The starting design is a 123-residue nanobody modelled against an NlpC/P60 domain-containing protein from Solirubrobacterales. All structures and binding outcomes here are computed predictions, not measurements.

Target: MRARRRLIRALSLSAVLAALTAPFSGVAGASTKPSSASSGGAGLGAPLAVRVTTRPSARVPAVASARTAASSAETPSTPTAHPTVPGLTAKVLHGVAYAPANAPIQVQEAIWAGNAIRLKPYVYGGGHRTWNDVGYDCSGAVSYVLHTAGLLSVSHDSRDFLTWAASGAGQWLTVYANAGHAFIEIAGIRLDTSAEGDPHPVPGSGPRWRPPLRDTRGYVARHPAGF

Starting nanobody: EVQLVESGGGLVQAGGSLRLSCAASGFTVSDNLMGWYRQAPGKQRVVVASIMSNGKAKYSNSVKGRFTISRDNAKNTVYLQMNSLKPEDTAVYYCAKFGKVRVGGRIVPSLYWGQGTQVTVSS

In silico complex, binder last:
Amino acid sequence: MRARRRLIRALSLSAVLAALTAPFSGVAGASTKPSSASSGGAGLGAPLAVRVTTRPSARVPAVASARTAASSAETPSTPTAHPTVPGLTAKVLHGVAYAPANAPIQVQEAIWAGNAIRLKPYVYGGGHRTWNDVGYDCSGAVSYVLHTAGLLSVSHDSRDFLTWAASGAGQWLTVYANAGHAFIEIAGIRLDTSAEGDPHPVPGSGPRWRPPLRDTRGYVARHPAGF
Amino acid sequence: EVQLVESGGGLVQAGGSLRLSCAASGFTVSDNLMGWYRQAPGKQRVVVASIMSNGKAKYSNSVKGRFTISRDNAKNTVYLQMNSLKPEDTAVYYCAKFGKVRVGGRIVPSLYWGQGTQVTVSS
């Protein structure tokens, strides 16, 4: 029976490659040492966030979780806690998202949660063992904002999102996922650890508000029911 | 055909309580994301509470711990229980249904409003 040599056995060999070499999509930078950690625009690299030992030359980490620390932000409207904009569409100003005033609370909370982590570094596995983490990977950032909004109770990796919730794009928020990446669109703006498609990516990696919207070809779209 | 009719507003002293009701027709409340909004004089209409189809609710920080959104599926009605009322809670309160419309092949969110009910909290 020749056709009984199932592809399944051959597939087990490929698992090693995907786990270790991570796609060289420029994101990796292959930084393993503290100062050699590549902070390229894309967020998939898993450099040790040794930068933790360096004083935060990070300028404005205190966003939504320290929403009472509005005075530490250099953003014009100083995110006092829960910035809003009129109507049904979010806006990003100086990297801070303004939630639509007429959006449901869950949508507003998801946006403000993104503000709380918008300056955190990319950390492989970040956000999966604890919600409030020193850094986030792609799906950890998505999981964090969904959890804070009451839309997710258990952290998901990008593969978990492929079958999560309702199929297709939502009216308020959509998780886009494939085997290697996940990001979320909320009320017209994108929270993403990857700068792919950004015209002028800022140095460093990790969750950022990234307008304009990313091309979603090659992703599965999922959304919470009613959203 | 969607109709939302708010009631239960009135004048109340600070520290008092009111229960607002929103009678809905043309759709099923429990199948939809529903909310309560308020508009103080000269201010924008803002959300104070939302309830998901699964019954989970969220509140703005200004009312959390004092207000409770709920619904009665048999009556197709949404409620807002308002306790420990403050003068700054004075506003017209609106029941809202979150919907969607297709604009040029895109699905975008929309809101349906009731007529509103006045709540006045005296000091």

Residues are numbered sequentially along each chain, not by an antibody scheme. The nanobody lies across the target's N102–P104 loop and the helix beginning at I105, using framework residues such as Y37 and V47 as well as its CDR loops. CDR1 touches target P104 and F227, CDR2 meets the helix, and CDR3 reaches target L88, Q171 and W172. This design is the first reference, the running best on which each mutant is built and against which it is judged.

## S50K

Binder S50, in CDR2, rests against target I105 and hydrogen-bonds to its backbone. S50K is predicted to make the binder far inferior to the reference. The mutant has no reliable placement on the target, probably because a long, charged lysine cannot fit where serine sat. S50 stays.

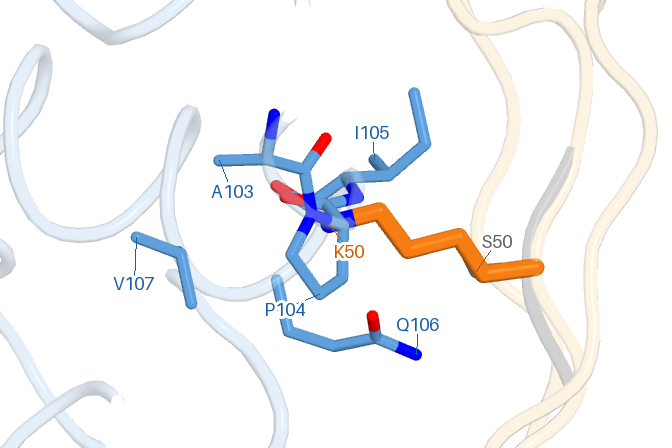
S50K laid onto the earlier pose near target P104, I105 and Q106, with the old side chain gray, the new one orange and target residues blue. In every panel, a dashed line is a polar contact in that particular model; a bond that most other predictions lack is treated as absent in the text.

## L33P and K58Y

Binder L33, in CDR1, touches target P104 and F227. K58, in CDR2, lies along the target helix, forming a salt bridge with E109 and a hydrogen bond to the T148 backbone. Under L33P and K58Y, predicted binding is far worse, and neither is kept. No dependable pose emerges. Proline may distort CDR1 and tyrosine cannot form the salt bridge, so either could be responsible.

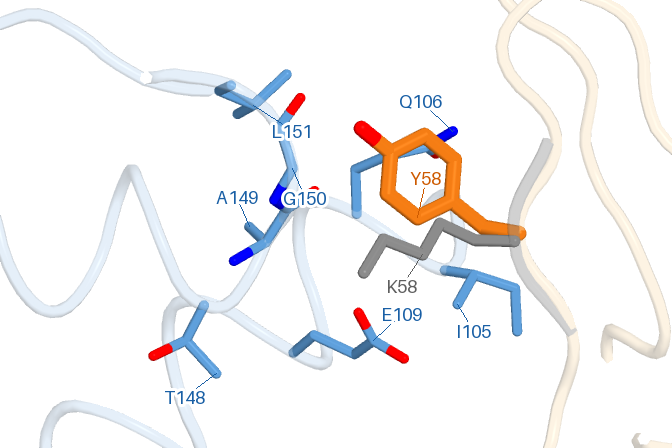
K58Y laid onto the earlier pose near target Q106, E109 and T148.

## K58R and V101R

Arginine replaces both K58, the partner of target E109, and V101, a CDR3 residue with no lasting target contact. The pair is predicted to enhance affinity, and the mutant becomes the reference.

R58 keeps the salt bridge and the bond to target T148, while R101 makes no consistent contact. Binder F98 gains target W172, although S50 loosens against target I105 and N61 loses its bond to target H82. Arginine's broad charged group may suit position 58, but the contacts do not clearly explain the gain or say which substitution supplies it.

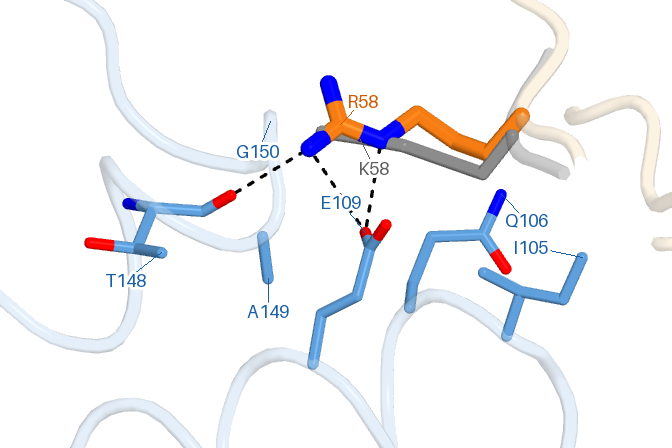
K58R beside target I105, Q106, E109 and T148.

## L33F and F98R

L33F enlarges the side chain facing target P104 and F227. F98R puts a charge where a CDR3 ring touched target A103, P104 and W172. The mutant is expected to bind far less avidly than the reference and is set aside.

F33 retains leucine's partners, but R98 turns to target Q171 and G226, hydrogen-bonding to the former, and binder K100 loses Q171. A charge may be unwelcome beside this nonpolar patch, or the larger ring at 33 may fit poorly.

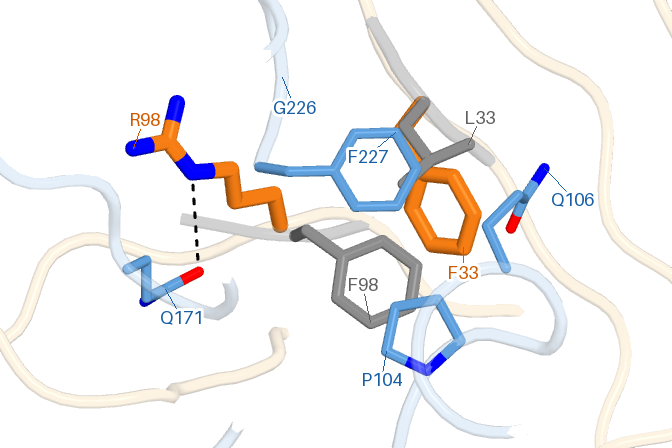
F98R and L33F near target P104, Q171, G226 and F227, with the old binder laid onto the new pose.

## L33Q and R58Y

L33Q makes the contact with target P104 and F227 polar, while R58Y replaces the arginine bonded to target E109 and T148. By the model's reckoning, this is a much weaker binder, so the reference stands.

Q33 only grazes the target, Y58 keeps just target Q106, and binder M52 loses target L151. Both nonpolar packing and charge pairing suffer, and either could account for the drop.

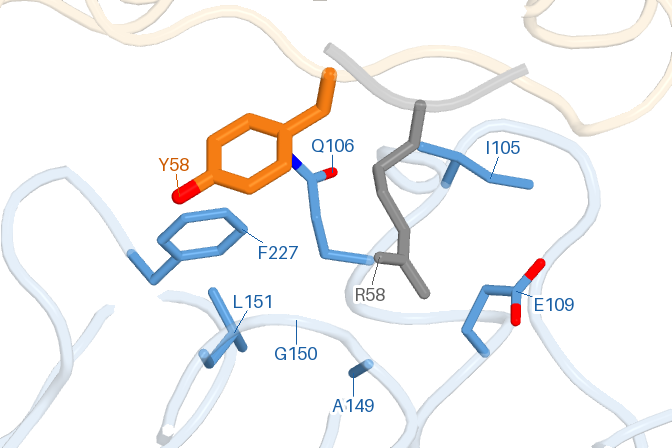
R58Y beside target I105, Q106 and E109.

## L33I

The leucine against target P104 and F227 becomes its isomer, isoleucine. This mutant is computed to bind about as strongly as the reference and is not carried forward. I33 keeps both partners and adds target G226, while binder F98 loses target W172. The small gain and loss may cancel.

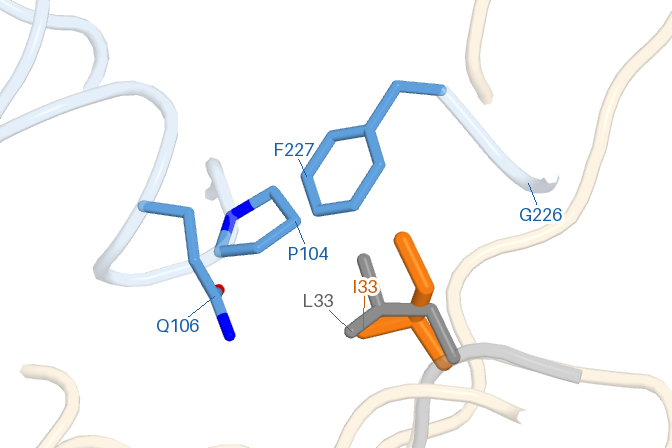
L33I beside target P104, G226 and F227.

## L33I and F98V

L33I, at the contact with target P104 and F227, now comes with F98V, which shrinks the residue touching target A103, P104 and W172. Together they leave predicted binding on par with the reference, which is retained.

The pose shifts, with I33 against target G226 and F227, and V98 against P104 and W172. An aromatic ring at 98 appears dispensable, at least alongside I33.

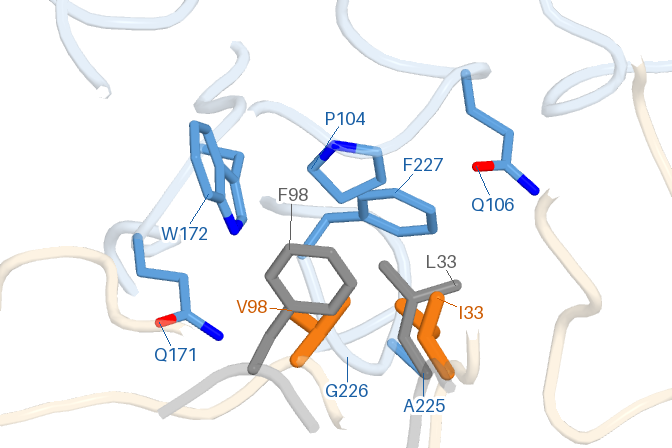
F98V and L33I among target P104, W172, G226 and F227.

## S50W

In the reference, binder S50 only brushes target P104, I105 and Q106. Under S50W, modelled binding is far worse, and serine stays. No convincing pose is found. Serine's light contact need not mean spare room: the surfaces probably approach too closely for tryptophan.

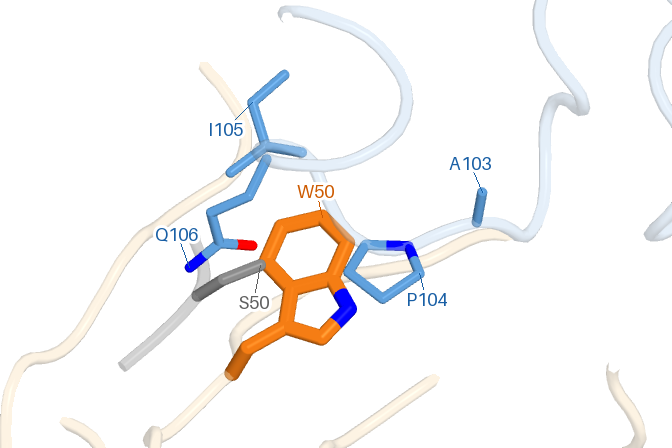
S50W beside target P104, I105 and Q106.

## F98P and G99A

These substitutions alter neighbours in CDR3: F98, against target A103, P104 and W172, and G99, which just reaches target Q171. The mutant is predicted to have higher affinity and becomes the reference.

P98 makes only glancing contact, but the A99 backbone hydrogen-bonds to target Q171, which binder K100 releases. Binder V47 gains a backbone bond to target A101, S50 settles back against target I105, and L111 reaches target W172. Proline and alanine both restrict backbone freedom, so together they may hold CDR3 in a shape that seats the whole nanobody better.

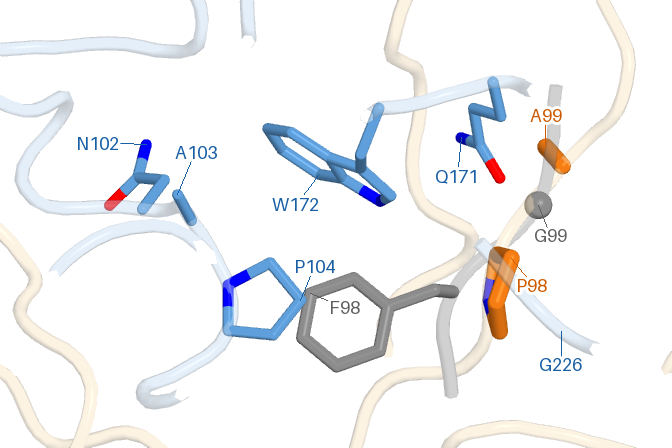
F98P and G99A near target P104, Q171 and W172.

## P109A

Binder P109, farther along CDR3, leans on target W172. The P109A mutant is expected to bind much as the reference does, so proline is kept. A109 still touches W172 and adds a backbone bond to target Q171, which binder K100 also regains. Alanine seems an adequate stand-in, though the added contacts bring no clear benefit.

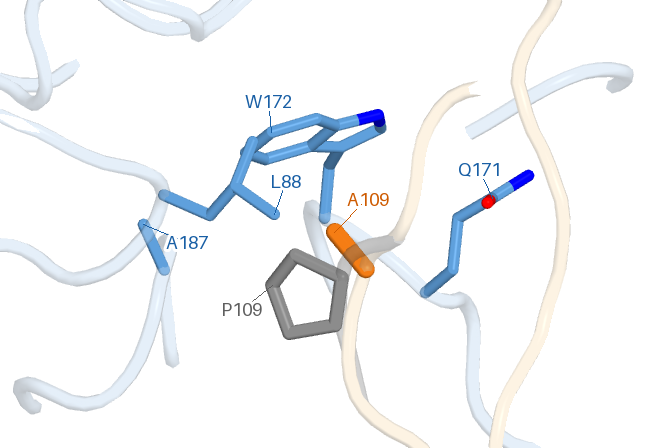
P109A near target L88, Q171, W172 and A187.

## L33I with P98 and A99 in place

L33 still touches target P104 and F227, and L33I is now made alongside the altered CDR3. The model rates this mutant a stronger binder, and it becomes the reference.

I33 keeps both partners, and its backbone hydrogen-bonds to that of target G226. Binder S50 adds target P104, and P109 adds target L88 and A187. The same substitution was neutral earlier, so its value depends on context. Perhaps the altered CDR3 lets the β-branched isoleucine position CDR1 more favorably.

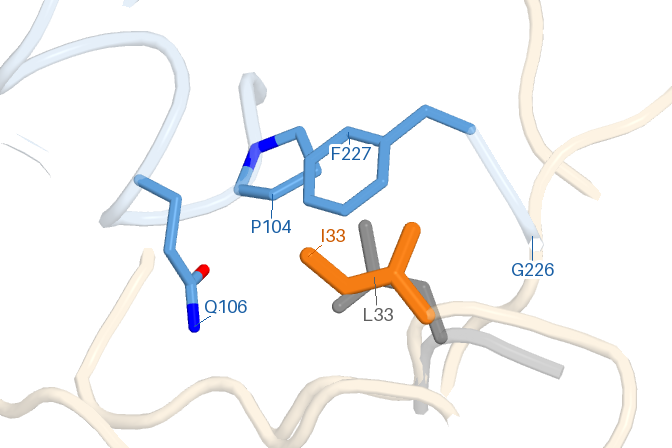
L33I among target P104, Q106, G226 and F227.

## Y59W and P109W

Tryptophan replaces both Y59, a CDR2 residue that skims target I105, and P109, which nestles among target L88, W172 and A187. This mutant is computed to bind far more weakly than the reference and is dropped. It has no trustworthy pose. Crowding at 109 is a plausible cause, but Y59W may contribute.

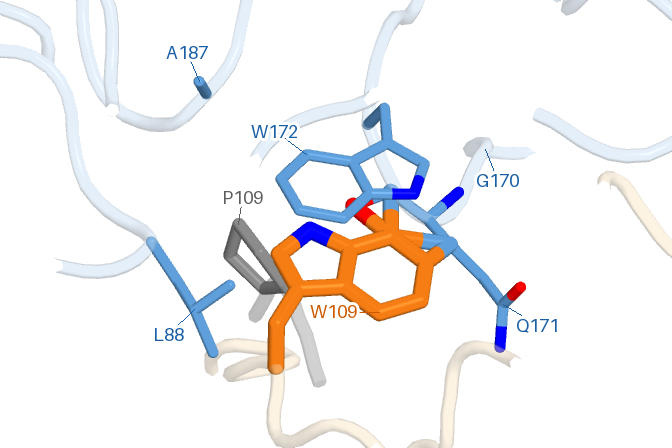
P109W beside target L88, W172 and A187.

## A99L

Binder A99 bonds to target Q171 through its backbone. A99L is predicted to leave the binder on par with the reference, and alanine stays. L99 makes the same bond, suggesting that the extra side-chain atoms have little to do with the target.

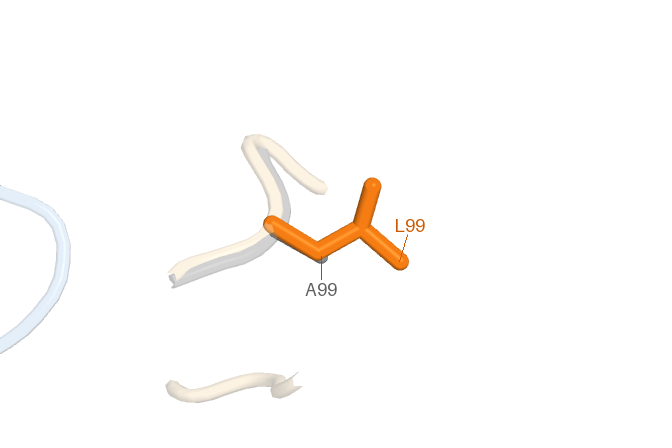
A99L, with no target residue close enough to be drawn.

## S50F

Binder S50 now sits against target P104 and I105 and hydrogen-bonds to the I105 backbone. Under S50F, predicted binding is far worse, and the substitution is discarded. The model cannot place the mutant with confidence. Like lysine and tryptophan, phenylalanine removes the hydroxyl and probably overfills the space.

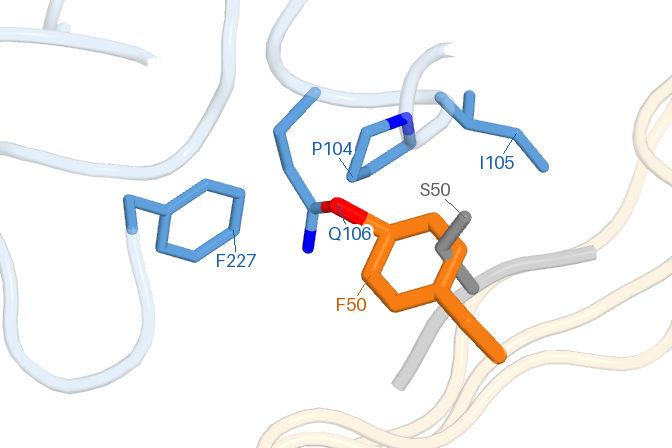
S50F near target P104, I105 and F227.

## I33L and Y59L

I33L restores leucine where isoleucine touches target P104 and F227 and bonds to G226. Y59L changes the residue lightly touching target I105. The pair is predicted to lower affinity, and neither is kept.

L33 retains the packing but loses the backbone bond, while L59 remains peripheral. Binder P109 loses target L88 and A187, and L111 loses target N102, although N61 regains target H82. This largely undoes what L33I brought, pointing to the reversion, though Y59L is not tested alone.

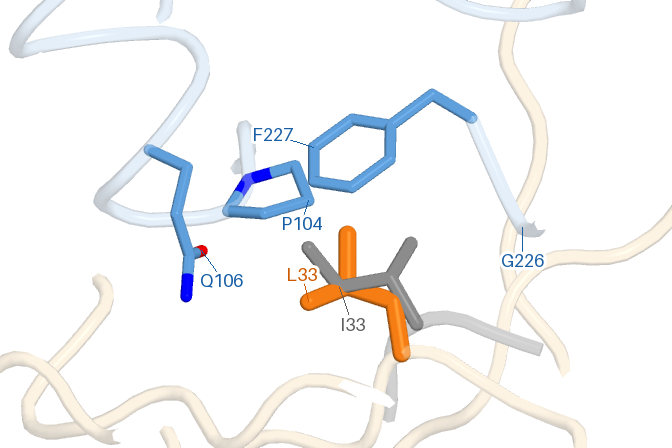
I33L beside target P104, G226 and F227.

## The resulting design

The best design carries L33I, K58R, F98P, G99A and V101R. It is predicted to bind far better than the starting nanobody, with a confidently modelled interface.

Final nanobody: EVQLVESGGGLVQAGGSLRLSCAASGFTVSDNIMGWYRQAPGKQRVVVASIMSNGKARYSNSVKGRFTISRDNAKNTVYLQMNSLKPEDTAVYYCAKPAKRRVGGRIVPSLYWGQGTQVTVSS

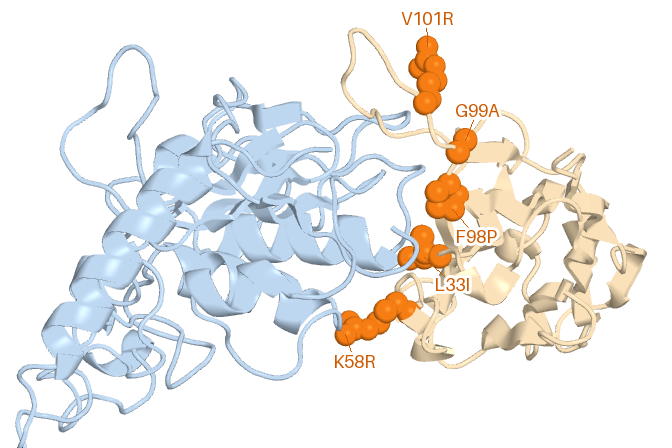
The whole final complex, with the target pale blue, the binder pale orange and side chains that differ from the start as orange spheres.

## What this target wants

The predictions favor a close fit around target P104 and I105. Binder position 50 is best left as serine, small and able to bond to the I105 backbone. Position 33 suits a medium aliphatic side chain against target P104 and F227, with isoleucine preferred once P98 and A99 are present. Position 58 appears to want a positive charge facing target E109. Binder Y37, V47 and M52, never varied, complete this surface.

In CDR3, the favored P98–A99 pair lies against target Q171 and W172 in the final model, and position 99 also tolerates leucine. A compact proline or alanine suits position 109 beside target W172. Binder R106 also forms a salt bridge with target E185, though its importance is untested.

Above all, the predictions argue against bulk at 50. They also caution against proline, glutamine or phenylalanine at 33, tyrosine at 58, arginine at 98, and tryptophan at 59 or 109, although each of these appears only alongside another substitution.